# Shaping a minibinder against a bacteriophage-related protein

The target is a bacteriophage-related protein from Burkholderiales, or possibly one domain of it.

Target sequence: MITLSVPVRNGRLAVIGQALDAGAAGGLLRLYSAPRPDIGQALAEQVLLAEVRLPQPCMGSLEGGRLVFAPIGQALCRRSGVAAWARLCNSDGRWVADLDAGLPESGAEVELSKLQVFAGGAVNVELAELTE

Starting binder, 79 residues long: NFRDTEAELQEVYAELDPHDRAALIARRENVLENIAAIKAYMETLDPVADADEWESHENALRFNYKLLRYIDELLAELQ

Predicted complex (target, then binder):
């Protein structure tokens, strides 16, 4: 196991932000029901609850090994369910990162205003961040 | 935002298979469950003190009623 300096950890997080920003449009945040898939596992029972376009540039701040996304705001839901995790995708919809989703104070990378969502309703993404 | 909700509704309409009666019936049952759940949740809200949340749920109800009507129209055409 290697121990990385803060500038190197920031640099690795910037690669993620750059992957999300690379297209002509911003990247995507997709909210899903449980369970969060293991690496390499295809989605099966997970329900896509909502999809929202990320700001471009997506990075709000990047310091101390912590990338805080620029404000994302409201996601409109097409299906009802309980949000459990989120997928960050580039502008072409390709997978970049999977994150936990939860209420503020849950410790999840994506903080939502509520977890129970309804088709036709909205949910706010209060904060999204990555930590190295 | 009412307009963003209408755009999402149109995308949902496009995803329905107008010739698959069983899938339409299953989706109709889901829509009825949504309506009941939204109404039940709204009974816990104060429309004045919780105005933003109330409006969000009213928009969700409107979405589901429109979808219900659309599904019923498709089912009626599968005579």
């Amino acid at each position: 196991m290697i121990t990385l300096s803060v500038p190197v950890r920031n640099g690795r997080l910037a690669v993620i932000g750059q992957a999300l920003d690379a297209g002509a449009a911003g990247g995507l945040l997709r909210l899903y029901s449980a369970p969060r898939p293991d690496i390499g596992q295809a989605l099966a029972e997970q329900v896509l609850l909502a999809e929202v376009r990320l700001p471009q540039p997506c990075m709000g701040s990047l310091e101390g090994g912590r990338l805080v996304f620029a404000p994302i705001g409201q996601a409109l839901c097409r299906r009802s369910g309980v949000a459990a995790w989120a997928r960050l995708c580039n502008s072409d919809g390709r997978w970049v990162a999977d994150l936990d989703a939860g209420l503020p104070e849950s410790g999840a990378e994506v903080e939502l205003s509520k977890l129970q969502v309804f088709a036709g309703g909205a949910v706010n993404v209060e904060l999204a961040e990555l930590t190295e | 935002n009412f307009r963003d909700t209408e755009a999402e509704l149109q995308e949902v309409y496009a995803e329905l298979d107008p010739h698959d009666r069983a899938a339409l019936i299953a989706r109709r049952e889901n829509v009825l469950e949504n309506i009941a759940a939204i109404k039940a949740y709204m009974e816990t809200l104060d429309p004045v003190a919780d105005a933003d949340e109330w409006e969000s749920h009213e928009n969700a109800l409107r979405f589901n009623y429109k979808l219900l009507r659309y599904i019923d129209e498709l089912l009626a055409e599968l005579q």

The site centers on two stretches of the target. One is a loop carrying positively charged Arg78 and Arg79, followed by Ser80. The other presents aromatic Phe118 beside small Ala119 and Gly120. The binder meets them with three helices.

All structures and binding outcomes here are computed, with nothing measured. Each round is compared with the working design, the best one so far.

## Round 1: Ser56Asp

Problem: What is the verdict on Ser56Asp: tighter, looser or unchanged predicted binding?

Solution: Tighter, in the prediction. On the binder's third helix, Ser56 only grazes target Lys114, Gly121 and Ala122. Aspartate forms a salt bridge with Lys114, rests against Gly121 and hydrogen-bonds to the Ala122 backbone, so its carboxylate appears well matched. Elsewhere, binder Glu15 gains a bridge to target Arg79, while binder Ala37 leaves target Phe118. Asp56 is kept.

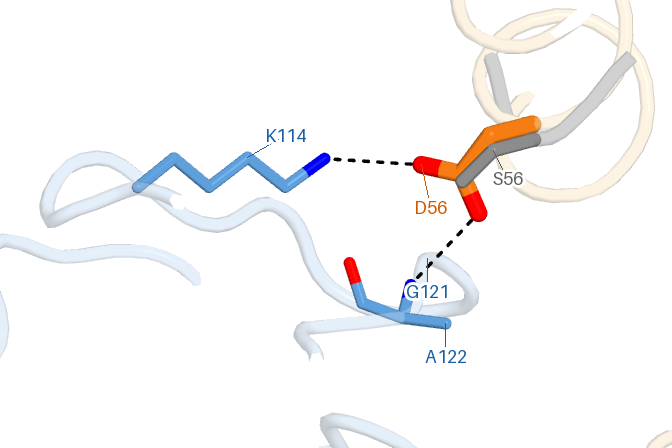
Ser56Asp, with the old side chain gray, the new one orange, and target Lys114, Gly121 and Ala122 blue. Only one of the repeated predictions is pictured each time, with dashes for its possible hydrogen bonds; only those that persist from model to model count as bonds in the text.

## Round 2: Asp4Trp

Problem: Could Asp4Trp give the binder a tighter predicted hold?

Solution: No, a far looser hold is predicted. Asp4, on the first helix, just brushes target Leu76. With tryptophan, the binder cannot be placed reliably, and that faint original contact does not explain why. Asp4 stays.

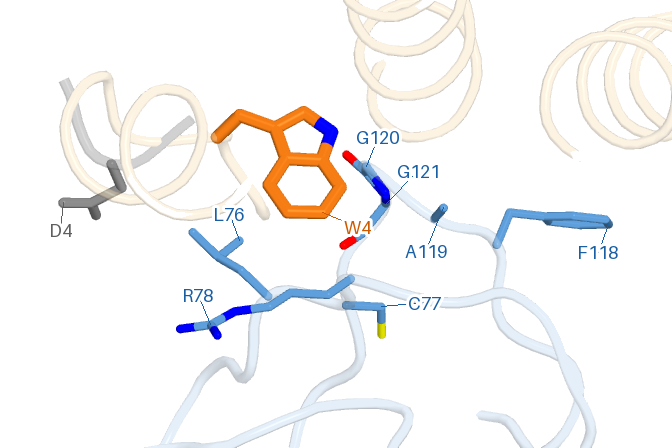
Asp4Trp, overlaid on the earlier pose near target Leu76, Cys77 and Arg78.

## Round 3: Asn64Tyr

Problem: Does Asn64Tyr make the modelled association less stable?

Solution: Yes, the modelled association becomes much less stable. Asn64, on the third helix, hydrogen-bonds to the backbone of target Ala119. Tyrosine yields no dependable binding arrangement, perhaps because its long ring cannot reproduce the compact amide's bond. Asn64 stays.

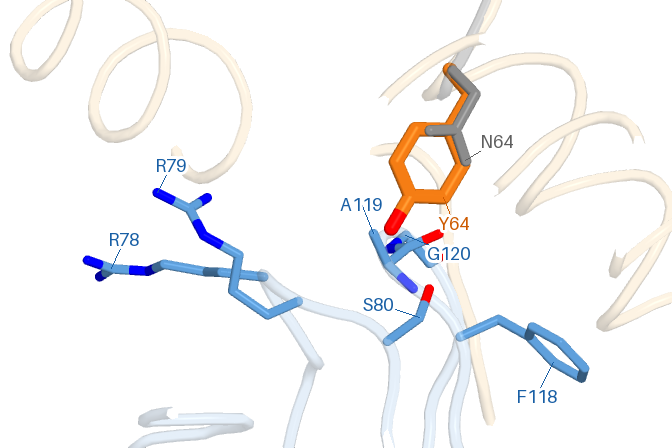
Asn64Tyr, overlaid on the earlier pose near target Phe118, Ala119 and Gly120.

## Round 4: Phe63Asn

Problem: Is predicted binding tighter, looser or the same with Phe63Asn?

Solution: Far looser binding is predicted. The third helix's Phe63 lies against target Ala119 and Gly120, small residues that leave room for a flat ring. Asparagine probably cannot cover that surface, though the variant's placement is uncertain. Phe63 remains.

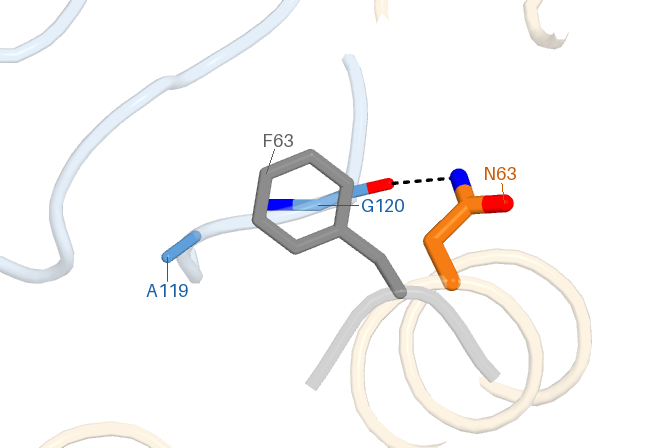
Phe63Asn beside target Ala119 and Gly120.

## Round 5: Glu8Asp

Problem: Might Glu8Asp tighten the computed hold?

Solution: No, the computed hold loosens. On the first helix, Glu8 both nestles against target Arg78 and pairs with its charge. Aspartate loses both interactions and meets target Leu76 instead, while binder Ala37 regains target Phe118. The charge is unchanged, so shorter reach is the likely problem. The change is dropped.

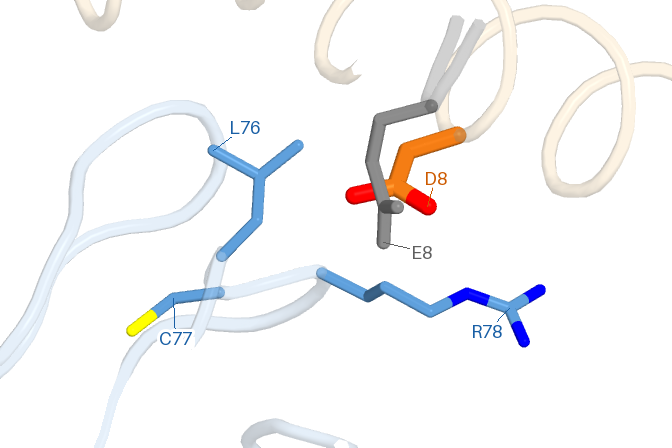
Glu8Asp with target Leu76, Cys77 and Arg78.

## Round 6: His57Val

Problem: Is His57Val expected to destabilize the association?

Solution: Yes, a large loss of stability is expected. His57, on the third helix, leans against target Phe118. Short, branched valine may be unable to replace this meeting of two rings, but there is no trustworthy complex to inspect. His57 stays.

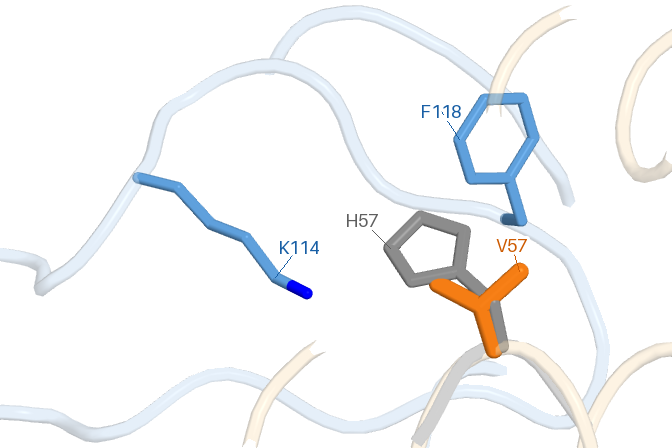
His57Val, overlaid on the earlier pose near target Lys114 and Phe118.

## Round 7: Asn64Phe

Problem: What is the call on Asn64Phe: tighter, looser or similar predicted binding?

Solution: Much looser, by prediction, and the binder's position is unclear. Phenylalanine's side chain cannot hydrogen-bond to the target's Ala119 backbone. Together with tyrosine's result, this suggests that bulky rings are poor substitutes for the amide. Asn64 remains.

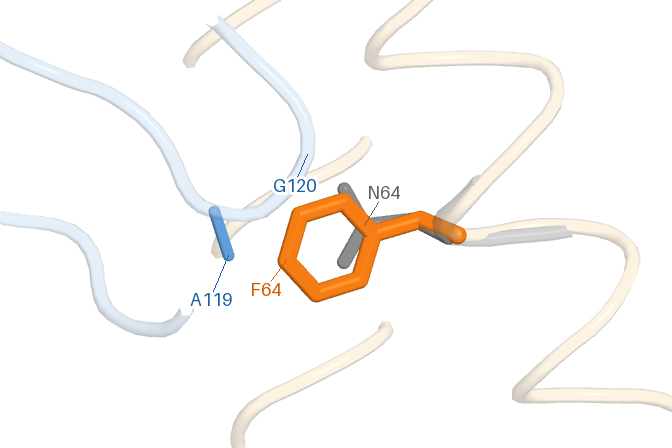
Asn64Phe, overlaid on the earlier pose near target Ala119 and Gly120.

## Round 8: Asn30Glu and Asn34Ser

Problem: Could Asn30Glu with Asn34Ser strengthen the modelled hold?

Solution: Yes, the modelled hold is far tighter. Both sit on the second helix. Asn30 has no lasting partner, whereas Glu30 forms a salt bridge with target Arg79. Ser34 preserves asparagine's hydrogen bond to target Ser80.

Binder Arg3, Arg27 and Ala37 also gain packing against target Leu76, Arg79 and Phe118 respectively, while binder Glu15 loses its Arg79 bridge. The new charge pair plausibly helps, but neither change can take sole credit. Both join the working design.

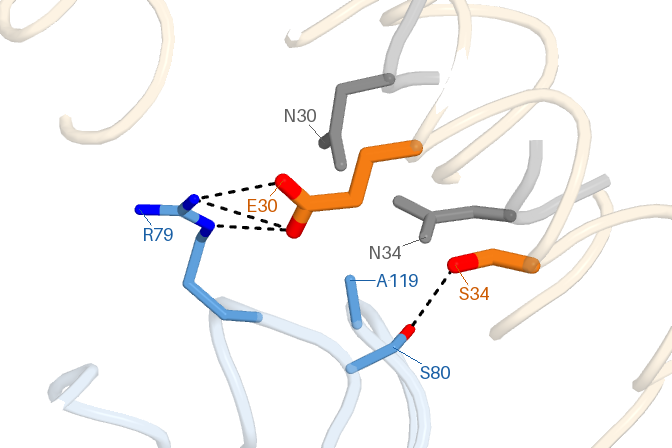
Asn30Glu and Asn34Ser with target Arg79, Ser80 and Ala119.

## Round 9: Phe63Lys

Problem: Does Phe63Lys lower the predicted stability of the complex?

Solution: Yes, predicted stability falls sharply. Lysine touches target Gly120 and hydrogen-bonds to its backbone, but gives up the ring's contact with Ala119. Binder Glu8 also loses its bridge to target Arg78, and binder Asp56 loses target Lys114 and Gly121. The ring may help seat the wider interface, and it stays.

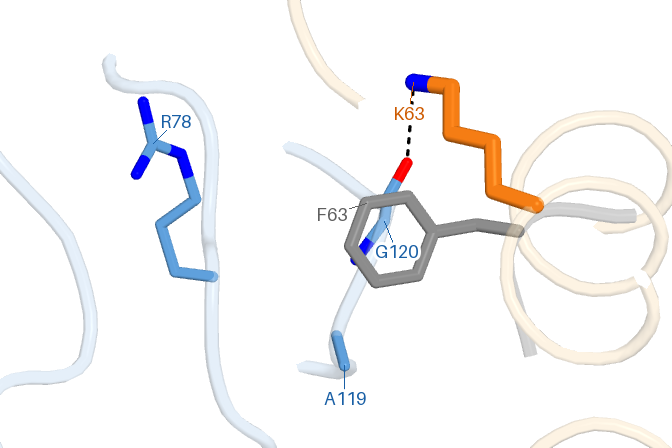
Phe63Lys with target Arg78, Ala119 and Gly120.

## Round 10: Asn64Gly

Problem: Does Asn64Gly leave computed binding tighter, looser or the same?

Solution: Computed binding is looser. Glycine loses the bond to target Ala119 and finds no consistent replacement. Since removing the side chain also hurts, the hydrogen bond itself probably matters, with bulk an added penalty for the rings. Asn64 is retained.

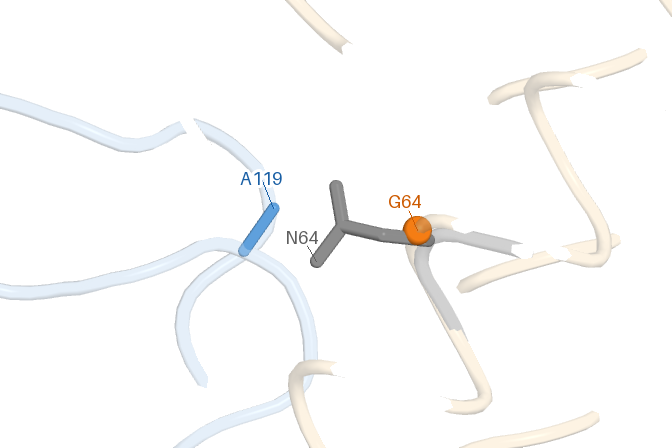
Asn64Gly beside target Ala119.

## Round 11: Phe2Val and Glu30Asn

Problem: Could Phe2Val with Glu30Asn tighten the predicted grip?

Solution: No, the predicted grip loosens. On the first helix, Val2 loses phenylalanine's glancing contact with target Gln74. Asn30 only skims target Arg79, where glutamate makes a salt bridge, and binder Val12 picks up target Arg78. The lost bridge is a plausible cause, though the pair does not isolate it. Neither change is kept.

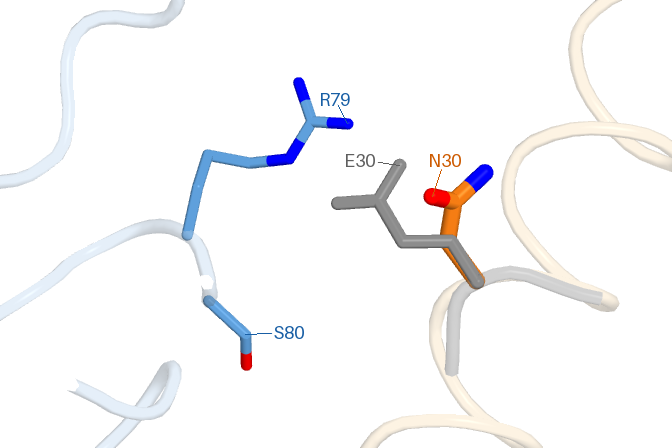
Glu30Asn with target Arg79 and Ser80.

## Round 12: Arg27Gln and Asp56Leu

Problem: Do Arg27Gln and Asp56Leu make the modelled association less stable?

Solution: Yes, it is modelled as far less stable, and the binder sits differently. The second helix's Arg27 lies against target Arg79 despite their like charges, whereas Gln27 merely brushes target Phe118. Leu56 trades aspartate's contacts with target Lys114, Gly121 and Ala122 for a faint touch on Leu76. Losing that network may outweigh any relief from repulsion, but the effects cannot be separated. Both changes are dropped.

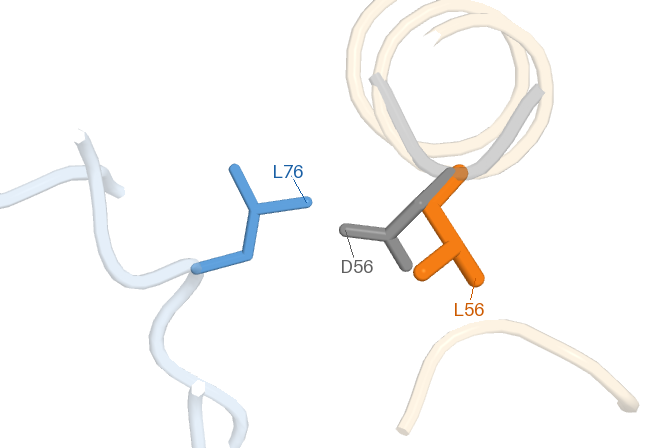
Asp56Leu near target Leu76, with the old binder overlaid on the new pose.

## Round 13: Glu8Leu

Problem: What is the verdict on Glu8Leu: tighter, looser or unchanged predicted binding?

Solution: Tighter binding is predicted. Leucine gives up the salt bridge to target Arg78 but still packs against it, while binder Arg3 loses target Leu76. Arginine offers a hydrocarbon stem as well as a charge, and binder Glu11 and Glu15 already pair with that charge. Packing therefore seems to matter more at position 8, which also fits aspartate's result. Leu8 is kept.

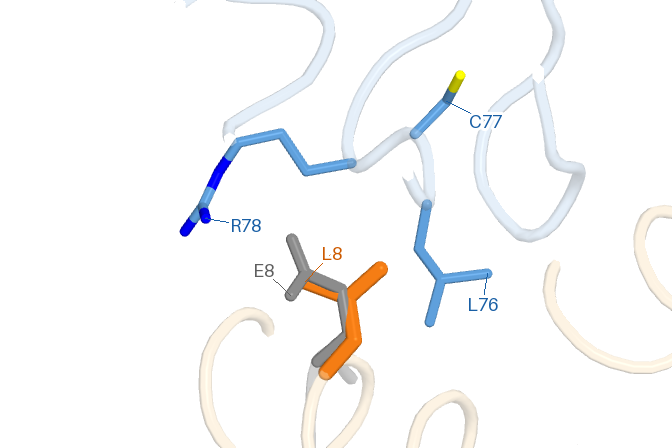
Glu8Leu with target Leu76, Cys77 and Arg78.

## Round 14: Asp56Tyr

Problem: Might Asp56Tyr give a firmer computed hold?

Solution: No, the computed hold is far looser. Tyrosine still rests on target Gly121 and Ala122 and adds a hydrogen bond to the Phe118 backbone. However, it loses the Lys114 salt bridge and the Ala122 backbone bond, which appear more valuable. Asp56 stays.

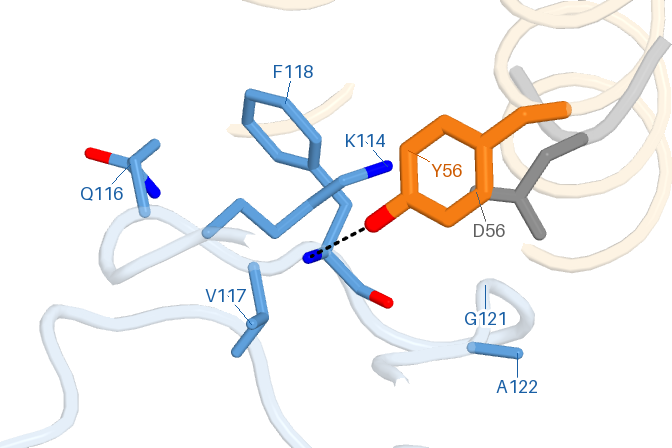
Asp56Tyr with target Lys114, Phe118, Gly121 and Ala122.

## Round 15: Glu30Ile

Problem: Is Glu30Ile expected to make the association less stable?

Solution: Yes, lower stability is expected. Isoleucine cannot pair with the charge of target Arg79 and makes no persistent contact. A new bridge from binder Glu53 to target Lys114 apparently fails to compensate. This single change supports the value of Glu30, which remains.

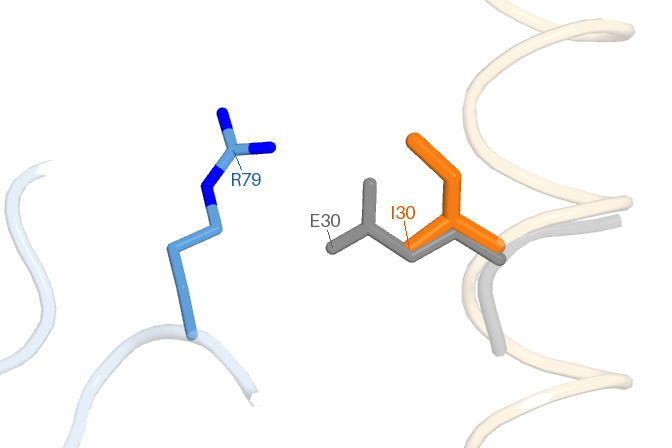
Glu30Ile beside target Arg79.

## Round 16: Phe63Tyr

Problem: Is modelled binding tighter, looser or the same with Phe63Tyr?

Solution: About the same, as modelled. Tyrosine preserves the packing against target Ala119 and Gly120 and adds a hydrogen bond to the Arg78 backbone, while binder Tyr41 meets target Phe118. The shared ring seems to be what counts, since the extras bring no clear gain. The working design keeps Phe63.

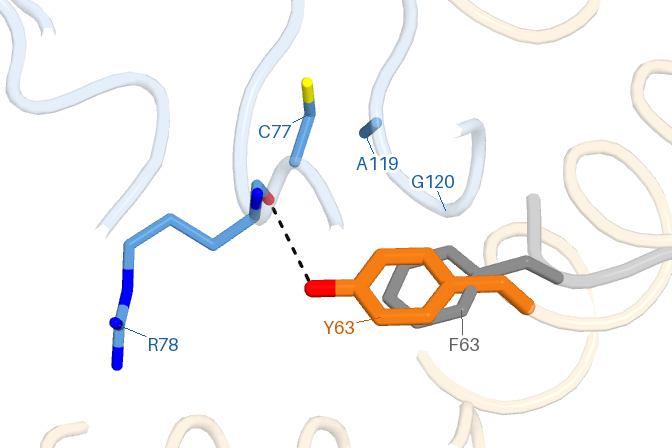
Phe63Tyr with target Arg78, Ala119 and Gly120.

## Round 17: Glu15Ser and Ala60Arg

Problem: Could Glu15Ser with Ala60Arg tighten the predicted hold?

Solution: No, the predicted hold is much looser. On the first helix, Ser15 loses glutamate's bridge to target Arg78. On the third, Ala60 lightly skirts target residues 118 to 121, whereas arginine presses on Gly121 and brings positive charge near Lys114.

Binder Asp56 loses its salt bridge, backbone bond and packing against target Gly121, although binder Val12 and Arg27 gain contacts with target Arg78. Crowding, repulsion and the missing glutamate may all contribute. Neither change is kept.

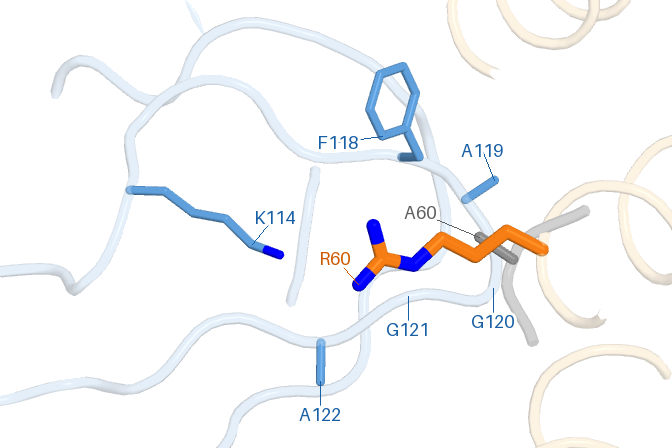
Ala60Arg with target Lys114, Phe118, Gly121 and Ala122.

## Round 18: Glu11Val

Problem: Does Glu11Val make the computed association less stable?

Solution: No, computed stability is about the same. On the first helix, valine replaces a salt bridge to target Arg78 with only a slight touch. That bridge may be dispensable because binder Glu15 also pairs with Arg78. With no clear gain, Glu11 stays.

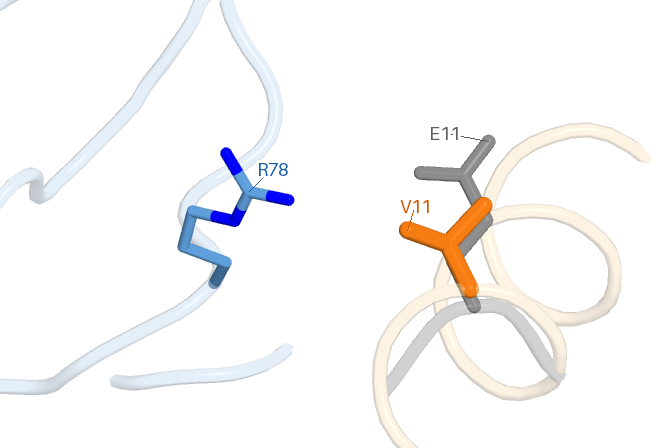
Glu11Val beside target Arg78.

## What this target wants

The best design comes from round 13 and carries Glu8Leu, Asn30Glu, Asn34Ser and Ser56Asp. It is predicted to bind far better than the start, with a confidently modelled interface.

Final sequence: NFRDTEALLQEVYAELDPHDRAALIARREEVLESIAAIKAYMETLDPVADADEWEDHENALRFNYKLLRYIDELLAELQ

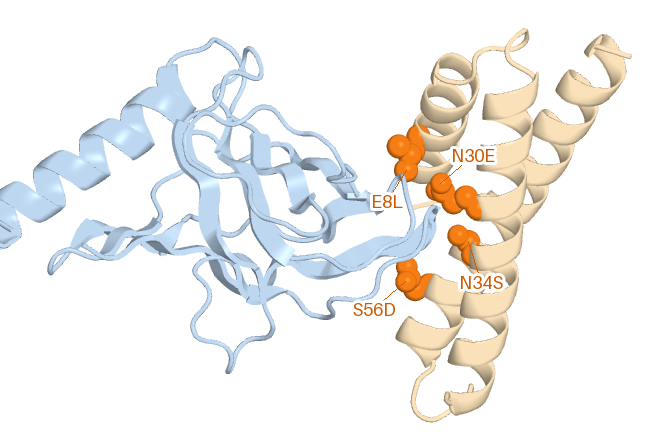
The final complex, with the target pale blue, the binder pale orange and side chains that differ from the start as orange spheres.

Along the target's arginine loop, the predictions favor a mix of packing and negative charge. Binder Leu8 lies against Arg78, Glu15 pairs with it, and Glu30 pairs with Arg79, while the charge at binder position 11 seems optional. A small polar side chain at position 34 meets target Ser80.

On the third helix, they favor aspartate at 56 for target Lys114 and the Ala122 backbone, histidine at 57 against Phe118, an aromatic ring at 63 over Ala119 and Gly120, and asparagine at 64 for the Ala119 backbone. Binder Ala37 and Ile38 add nonpolar contact with target Phe118.

The predictions argue against tryptophan at binder position 4, a short acid at 8, losing the acids at 30 or 56, removing the rings at 57 or 63, and rings or glycine at 64. A large positive residue at 60 also looks risky, though that evidence comes only from a paired change.